# A nanobody against a maleylpyruvate isomerase family protein

The target is a maleylpyruvate isomerase family protein from the Terrabacteria group.

Target sequence: MSEQSSEIERNRAELKRMRAIVTRLDDEELSRPVNESWTVAGVLAHVAFWDGRALFLVEKLVRGEPLSPSDEEPEDVDWINDATRPLIHAIPPRRAADLALSLAEAVDERLASLKPELVRKTWPSDPTSPVNASRAEHRGEHLDEIEASLRN

Starting nanobody, numbered sequentially like the target: QVQLVESGGGLVQAGGSLRLSCAVSGRVGEGAAFGWFRQAPGKEREFVATIVGFNSKTLYADSVKGRFTISRDTAKNMVFLQMNSLKIEDTALYYCAVLLAARKGLTPDPNVYDYWGQGTQVTVSS

Predicted starting complex, target first:
Amino acid sequence: MSEQSSEIERNRAELKRMRAIVTRLDDEELSRPVNESWTVAGVLAHVAFWDGRALFLVEKLVRGEPLSPSDEEPEDVDWINDATRPLIHAIPPRRAADLALSLAEAVDERLASLKPELVRKTWPSDPTSPVNASRAEHRGEHLDEIEASLRN
Amino acid sequence: QVQLVESGGGLVQAGGSLRLSCAVSGRVGEGAAFGWFRQAPGKEREFVATIVGFNSKTLYADSVKGRFTISRDTAKNMVFLQMNSLKIEDTALYYCAVLLAARKGLTPDPNVYDYWGQGTQVTVSS
């Protein structure tokens, strides 16, 4: 119970951080490379993609739908990231940033509203669940990358 | 190229605690897994714990569940193993290893890991 509240608060803290960054950055900064593969906007939309997947799964959980093979954790995350990168980079940078915020807001709200019996069916409460309630670490890692790249 | 450097090993009495650190250098994608493995003299290298970077999911060998905790500090590119309630049978050379992002989810299998540290010795005395 207190562990679930901690996850919700951690998710919200990183969302607040993401909003502050997105509000501060102009379109030129959003187009800057983070590394040889991704722009700032690219990383933000990448975060949006995985928060969107989590939202899709938590909505299935709420509806009581059985899991399908595709709901399980992906076996090759970096392949998926590479395959989606051209599409992600085709999104206009400000729209990519807006998507990151809107999907993070949507999944965070859905996770925070789960009844206790459903919380127990999410990771980390259930170690085998593909429904990942902990969104903060992924957001935070990528926000750290963005901030580091802009200091250079 | 990825380099891994373990530290924090040493001599400790049974029931005591140690924290191992692994400094990671080089480029590692979020799909990577990090693992701690150990090897006692005359024995095969055995799985201790793993953490997946993308989702922070962990897996532990049955022999260490509840006593050991793997964690990451992503800002400092560090992996840790907190070892509590140490037993004489925990005595071993402890290795940090990485399975890069293109690998399958077979994280307990030492044979799939791409880069290894040189190890840090943990000795538990009675």

All structures and effects on binding described here are computed predictions, not laboratory measurements.

## CDR1 and CDR2 near Glu141, Asp78 and Trp50

The first variant carries R27L in CDR1, and the modelled interface is essentially unchanged from the starting design. Arg27 only grazes the target's Asn35, and leucine finds no lasting partner, so little seems to be at stake. The starting design remains the template, the leading design on which each variant is built and against which it is judged.

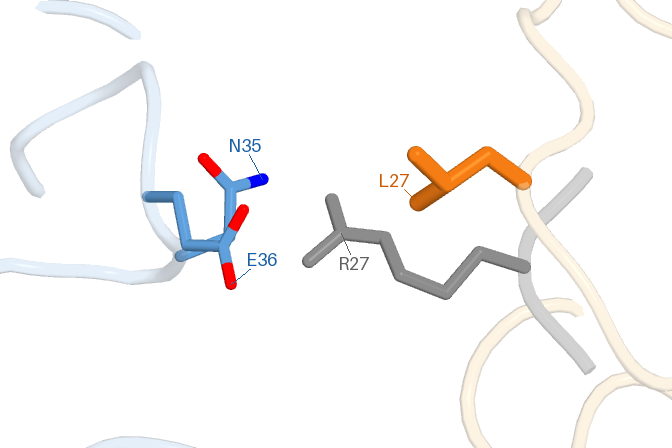
R27L near the target's Asn35 and Glu36, with the old side chain in gray, the new one in orange and target residues in blue. The close-ups each come from a single predicted structure, whose polar contacts are dashed; only those that persist from model to model count as bonds in the text.

With G53K in CDR2, the modelled interface improves. Glycine and lysine both make only glancing contact with the target's Glu141. A positive charge near this carboxylate may help, although no salt bridge appears at this stage. Lys53 enters the template.

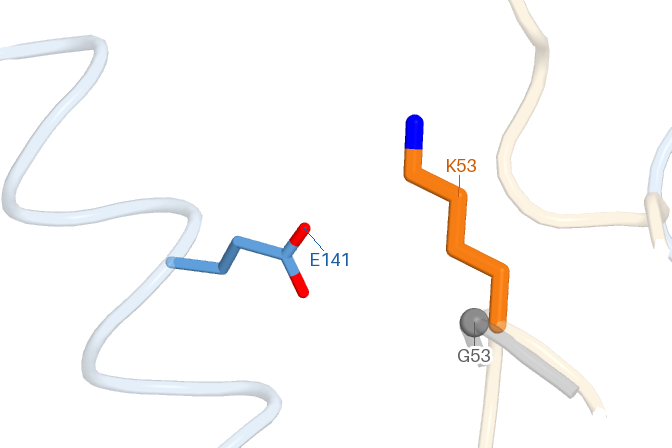
G53K beside the target's Glu141.

G31T in CDR1 makes the modelled interface deteriorate sharply. The backbone of Gly31 hydrogen-bonds to the target's Asp78, whereas the threonine variant cannot be placed reliably on the target. A branched side chain may lack room here or disfavor a loop shape open to glycine. Gly31 stays.

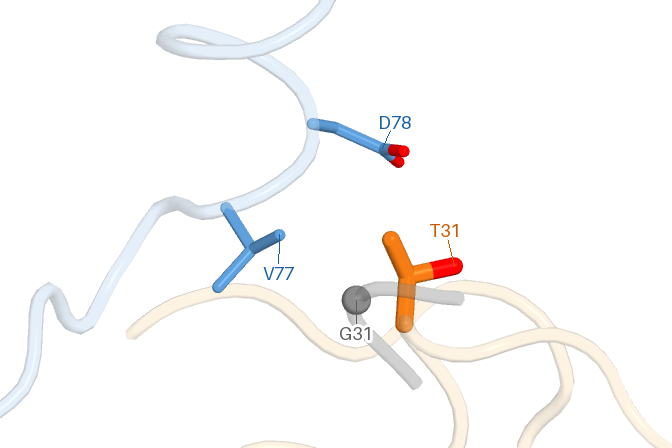
G31T beside the target's Val77 and Asp78.

V52T and F54M come together in CDR2, and the modelled interface improves. Thr52 brushes the target's Glu75, where valine had no regular partner. Met54 fills the same site as phenylalanine, against the target's Trp50, Val77 and His138, and adds a backbone hydrogen bond to Asn132. The nanobody repositions, so that its Ser56 engages the target's Trp123, while Lys57 leaves that ring and Gly31 loses its bond to Asp78. Flexible methionine may suit this largely hydrophobic site, but the two effects cannot be separated. Both mutations are carried forward.

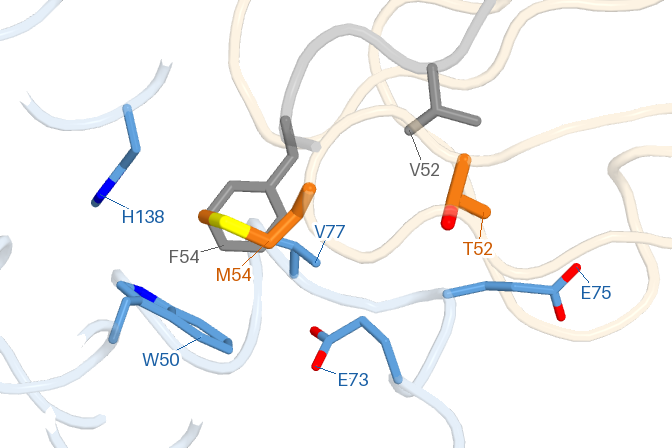
V52T and F54M among the target's Trp50, Glu73, Glu75, Val77 and His138.

## CDR3 and CDR1 facing acidic residues

The modelled interface deteriorates greatly with A102L in CDR3. Ala102 lightly touches the target's Glu75 and Asp76, and leucine extends this loose contact to Glu73. The binder's Lys104 and Thr107 lose their hydrogen bonds to Asp76 and Glu75, and its framework Thr74 leaves the target's Trp123. A bulky hydrocarbon probably fits poorly against this acidic loop, and alanine is retained.

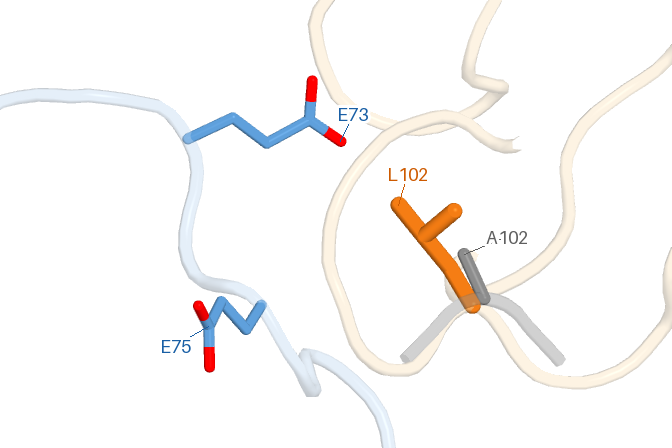
A102L facing the target's Glu73 and Glu75.

V28D, in CDR1, causes a severe deterioration of the modelled interface. Val28 sits at the edge of the target's Glu141, and with aspartate no dependable binding position is found. Repulsion between carboxylates is a plausible cause, as is a disturbed loop. The template keeps valine.

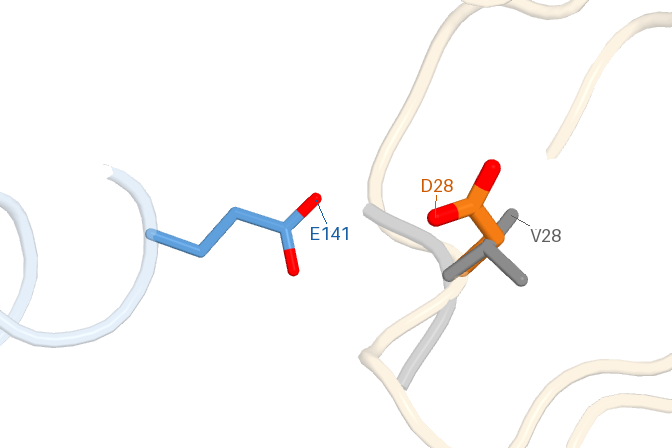
V28D near the target's Glu141, with the variant laid onto the earlier design's pose.

R27F leaves the modelled interface about level with the template. Arg27 now skims the target's Glu145, while phenylalanine makes no persistent contact, and the binder's Thr107 loses its bond to Glu75. As with leucine, a hydrophobic side chain appears to find nothing to bury itself against. Arg27 remains.

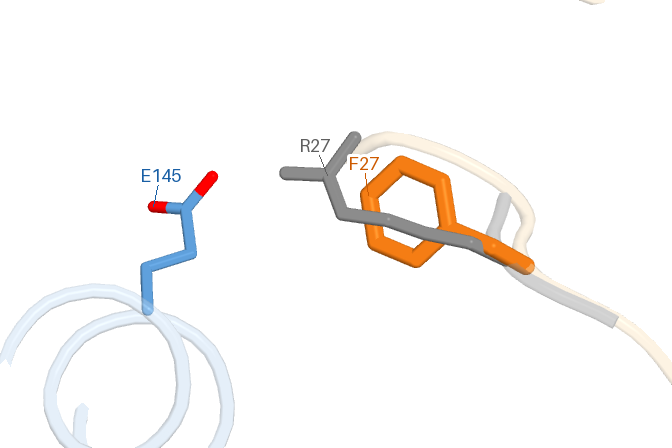
R27F near the target's Glu145.

## CDR2 and CDR3 between Trp123 and the Glu73–Asp76 loop

S56N in CDR2 improves the modelled interface. Serine both rests against the target's Trp123 and hydrogen-bonds to it, while asparagine keeps only the packing. The bonds from the binder's Met54 backbone to Asn132 and from its Thr107 to Glu75 also disappear. These contacts do not explain the gain, though the larger amide may cover the ring better. Asn56 joins the template.

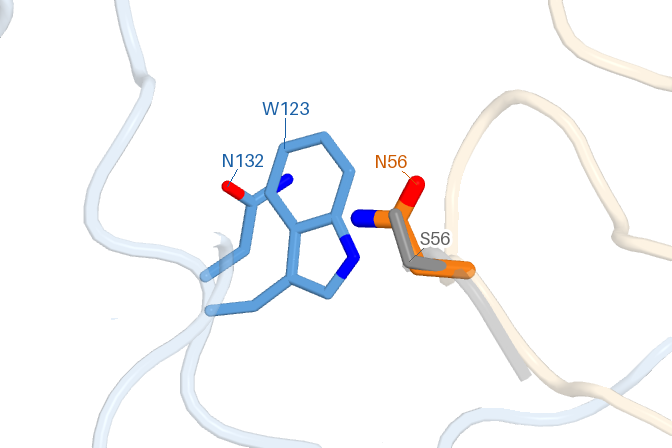
S56N beside the target's Trp123 and Asn132.

Next door, N55D makes the modelled interface deteriorate. Asn55 lies against the target's Glu73 and Pro74 and hydrogen-bonds to the Pro74 backbone. Aspartate trades these contacts for a salt bridge with the target's Arg53, which also places its charge near Glu75. The repulsion and lost contacts apparently outweigh the bridge and several gains elsewhere. Asn55 is kept.

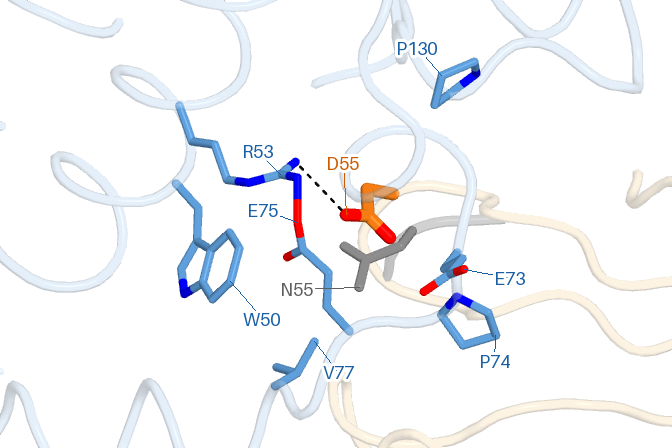
N55D among the target's Trp50, Arg53, Glu73, Pro74 and Glu75.

When T52F in CDR2 is combined with K104R in CDR3, the modelled interface improves. Residue 52 moves its contact from the target's Glu75 to Pro74, whose nonpolar ring suits an aromatic partner. Arg104 preserves lysine's backbone hydrogen bond to Asp76, adds a salt bridge with Glu73 and leans on Pro74, as the binder's Leu59 now does too. Enclosing the proline while pairing a nearby charge is a likely benefit, though neither mutation is tested alone. The template takes both.

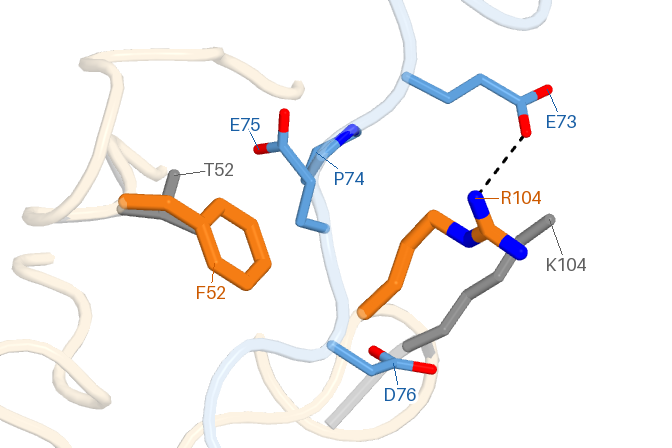
T52F and K104R along the target's Glu73, Pro74, Glu75 and Asp76.

Pairing N56V with A101P in CDR3 brings a steep deterioration of the modelled interface. Val56 keeps the contact with the target's Trp123 and reaches Glu137, and Pro101 presses on Asp78, which alanine only grazed. The nanobody settles differently, gaining some hydrogen bonds but separating its Phe52 from the target's Pro74 and its Glu30 from close packing with His138. Either the branched valine or the rigid proline could be responsible, and neither is adopted.

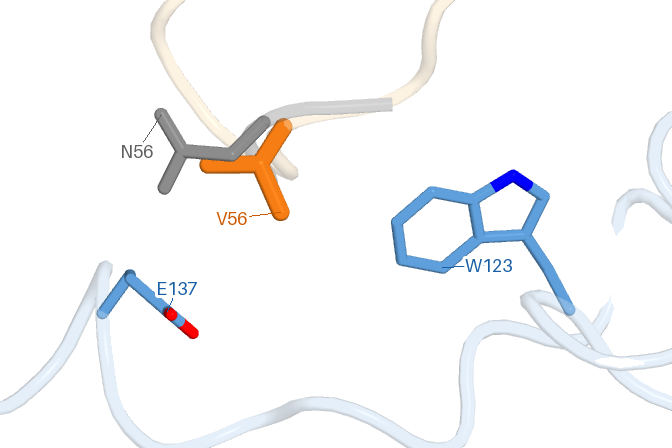
N56V near the target's Trp123 and Glu137, with the old binder laid onto the new pose.

The modelled interface deteriorates when CDR2 receives F52Y and L59V. Tyrosine still meets the target's Pro74, but the shorter valine no longer reaches it. The binder's Asn55 also loses a hydrogen bond to Glu75, and its Lys57 loses one to the Glu73 backbone. Thinner cover of the proline may be the cost, although the added hydroxyl could contribute. Phe52 and Leu59 stay.

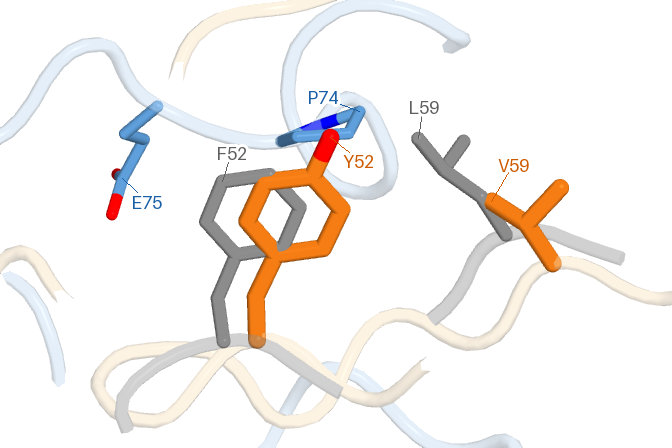
F52Y and L59V beside the target's Pro74 and Glu75.

F34Y in CDR1 arrives with N55E, and the modelled interface improves. Neither aromatic residue at position 34 has a stable target contact. Asn55, in this template, hydrogen-bonds to the target's Glu75 and Asn132; glutamate keeps the Asn132 bond, lies against Trp50 and forms a salt bridge with Arg135. The binder's Arg104 adds a bond to the Pro74 backbone. Being longer than aspartate, glutamate can plausibly carry its charge clear of the acidic loop, but an indirect effect of Tyr34 cannot be excluded. Both mutations pass into the template.

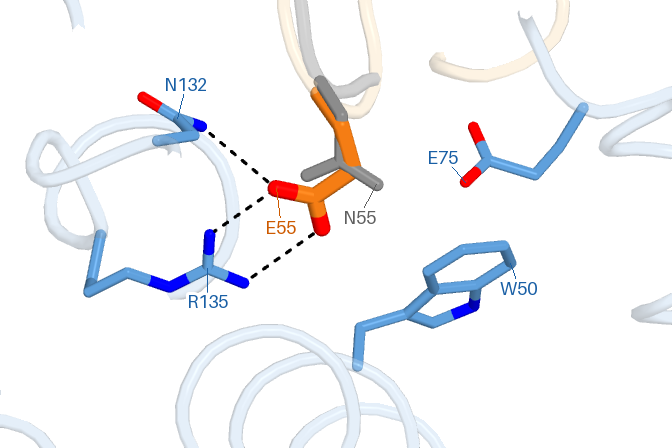
N55E among the target's Trp50, Glu75, Asn132 and Arg135.

## The polar network around Pro74 and Asn132

With K57R and R104Y, the modelled interface deteriorates markedly. Lys57, despite lying near the target's positive Arg53, hydrogen-bonds to the backbones of Asp71 and Glu73, contacts Pro74 and Pro130, and pairs with Glu75. Arginine keeps the Glu75 salt bridge but otherwise turns to Glu72. Tyr104 merely brushes Glu73, giving up arginine's salt bridges with Glu73 and Asp76 and its hold on Pro74. Either change could weaken the predicted grip on this loop, and both are discarded.

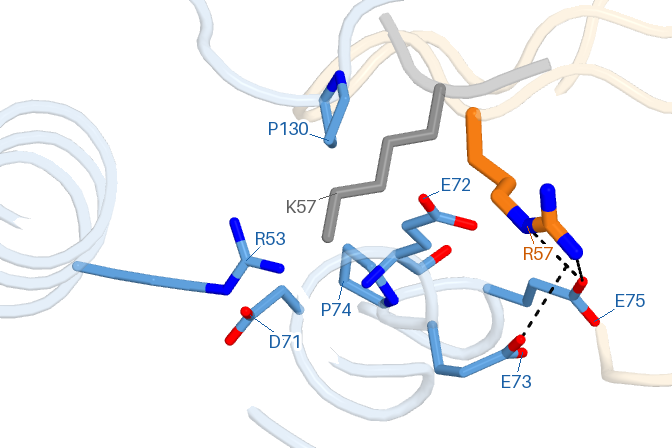
K57R beside the target's Arg53, Asp71 to Glu75, and Pro130.

N56D alone produces a large deterioration of the modelled interface. Aspartate stays against the target's Trp123 and gains a hydrogen bond to Asn132, but the binder's neighboring Glu55 loses Trp50, Asn132 and Arg135. The new carboxylate seems to displace its like-charged neighbor from a more valuable site. Asn56 is retained.

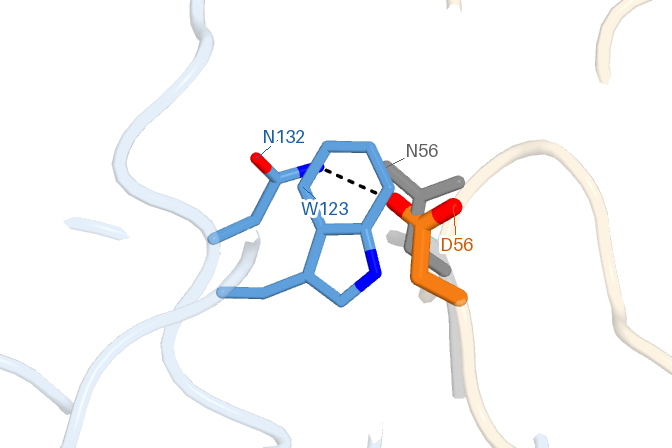
N56D beside the target's Trp123 and Asn132.

Shortening both residues, with E55D and N56G, makes the modelled interface deteriorate heavily. Asp55 still bonds to the target's Asn132, but misses Trp50 and Arg135 and sits near the negative Glu73. Gly56 has only faint contact with Trp123 and Glu137. The nanobody shifts, taking its Phe52 off Pro74. Aspartate again lands beside a like charge, though the loss of the side chain at 56 may matter as much. The template is unchanged.

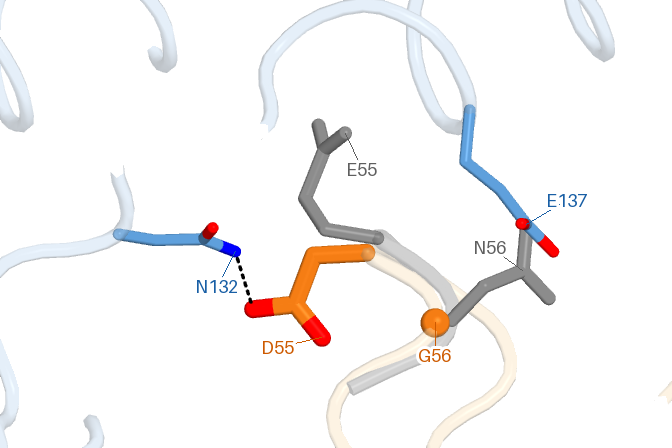
E55D and N56G near the target's Asn132 and Glu137, with the old binder laid onto the new pose.

N56S restores the starting residue, and the modelled interface deteriorates substantially. Serine still touches the target's Trp123, but the binder's Glu55 loses its bond to Asn132 and its Lys57 no longer rests against Glu75. These modest changes hardly account for the size of the effect, but they suggest that asparagine helps position its neighbors. Asn56 stays.

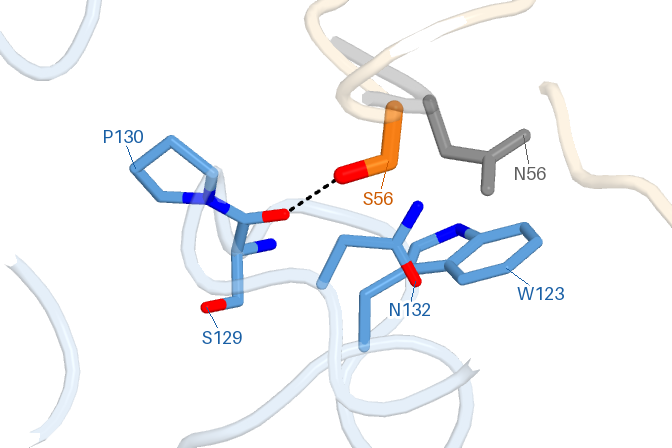
N56S among the target's Trp123, Ser129, Pro130 and Asn132.

Combining V28I with R104E leads to a major deterioration of the modelled interface. Ile28 just reaches the target's Glu141, while valine has no consistent contact in this template. Glu104 loses all of arginine's interactions with Glu73, Pro74 and Asp76, and the binder's Glu55 comes away from Trp50. Reversing the charge opposite an acidic loop is the likelier cause, though it is not isolated. Neither mutation is kept.

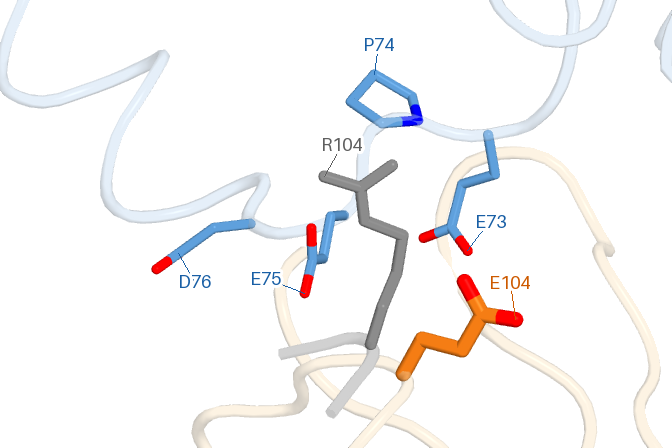
R104E facing the target's Glu73, Pro74, Glu75 and Asp76.

## The interface as a whole

The best design is the template established by F34Y and N55E. Relative to the start it carries F34Y, V52F, G53K, F54M, N55E, S56N and K104R, and its modelled interface is greatly improved and confidently predicted.

Final nanobody: QVQLVESGGGLVQAGGSLRLSCAVSGRVGEGAAYGWFRQAPGKEREFVATIFKMENKTLYADSVKGRFTISRDTAKNMVFLQMNSLKIEDTALYYCAVLLAARRGLTPDPNVYDYWGQGTQVTVSS

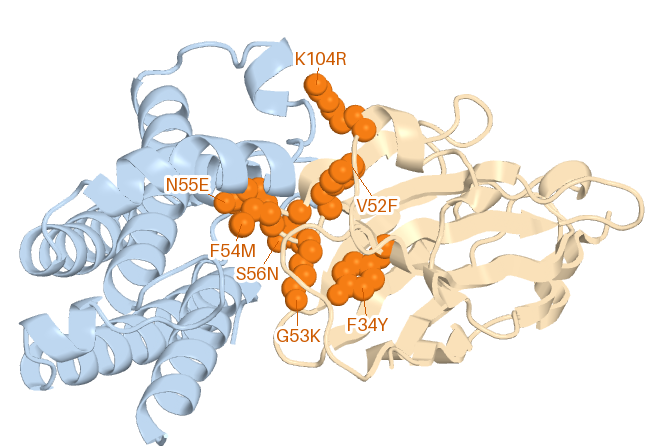
The final complex, with the target in pale blue, the binder in pale orange and side chains that differ from the start as orange spheres.

The predictions favor a binder that meets the target's Glu73–Asp76 loop with positive charge and covers its Pro74 with nonpolar groups. Lys57 and Arg104 supply the salt bridges and bonds to the loop's backbone, while Phe52 and Leu59 enclose the proline.

In the middle of CDR2, they favor lysine at 53, which ends up paired with the target's Glu141, and hydrophobic methionine at 54, against Trp50, Val77 and His138. Position 55 suits an acid long enough to reach the target's Arg135, and position 56 a neutral amide against Trp123. The binder's Glu30 hydrogen-bonds to His46, Asn81, His138 and His142, and its framework Arg72 and Thr74 meet Trp123 and Glu137, but these positions are never varied. Position 27 tolerates leucine or phenylalanine without benefit.

The predictions argue against threonine in place of Gly31, leucine in place of Ala102, aspartate at 28, 55 or 56, and serine at 56. Less directly, since the evidence comes from paired mutations, they disfavor shortening Leu59 or removing the positive charge at 104.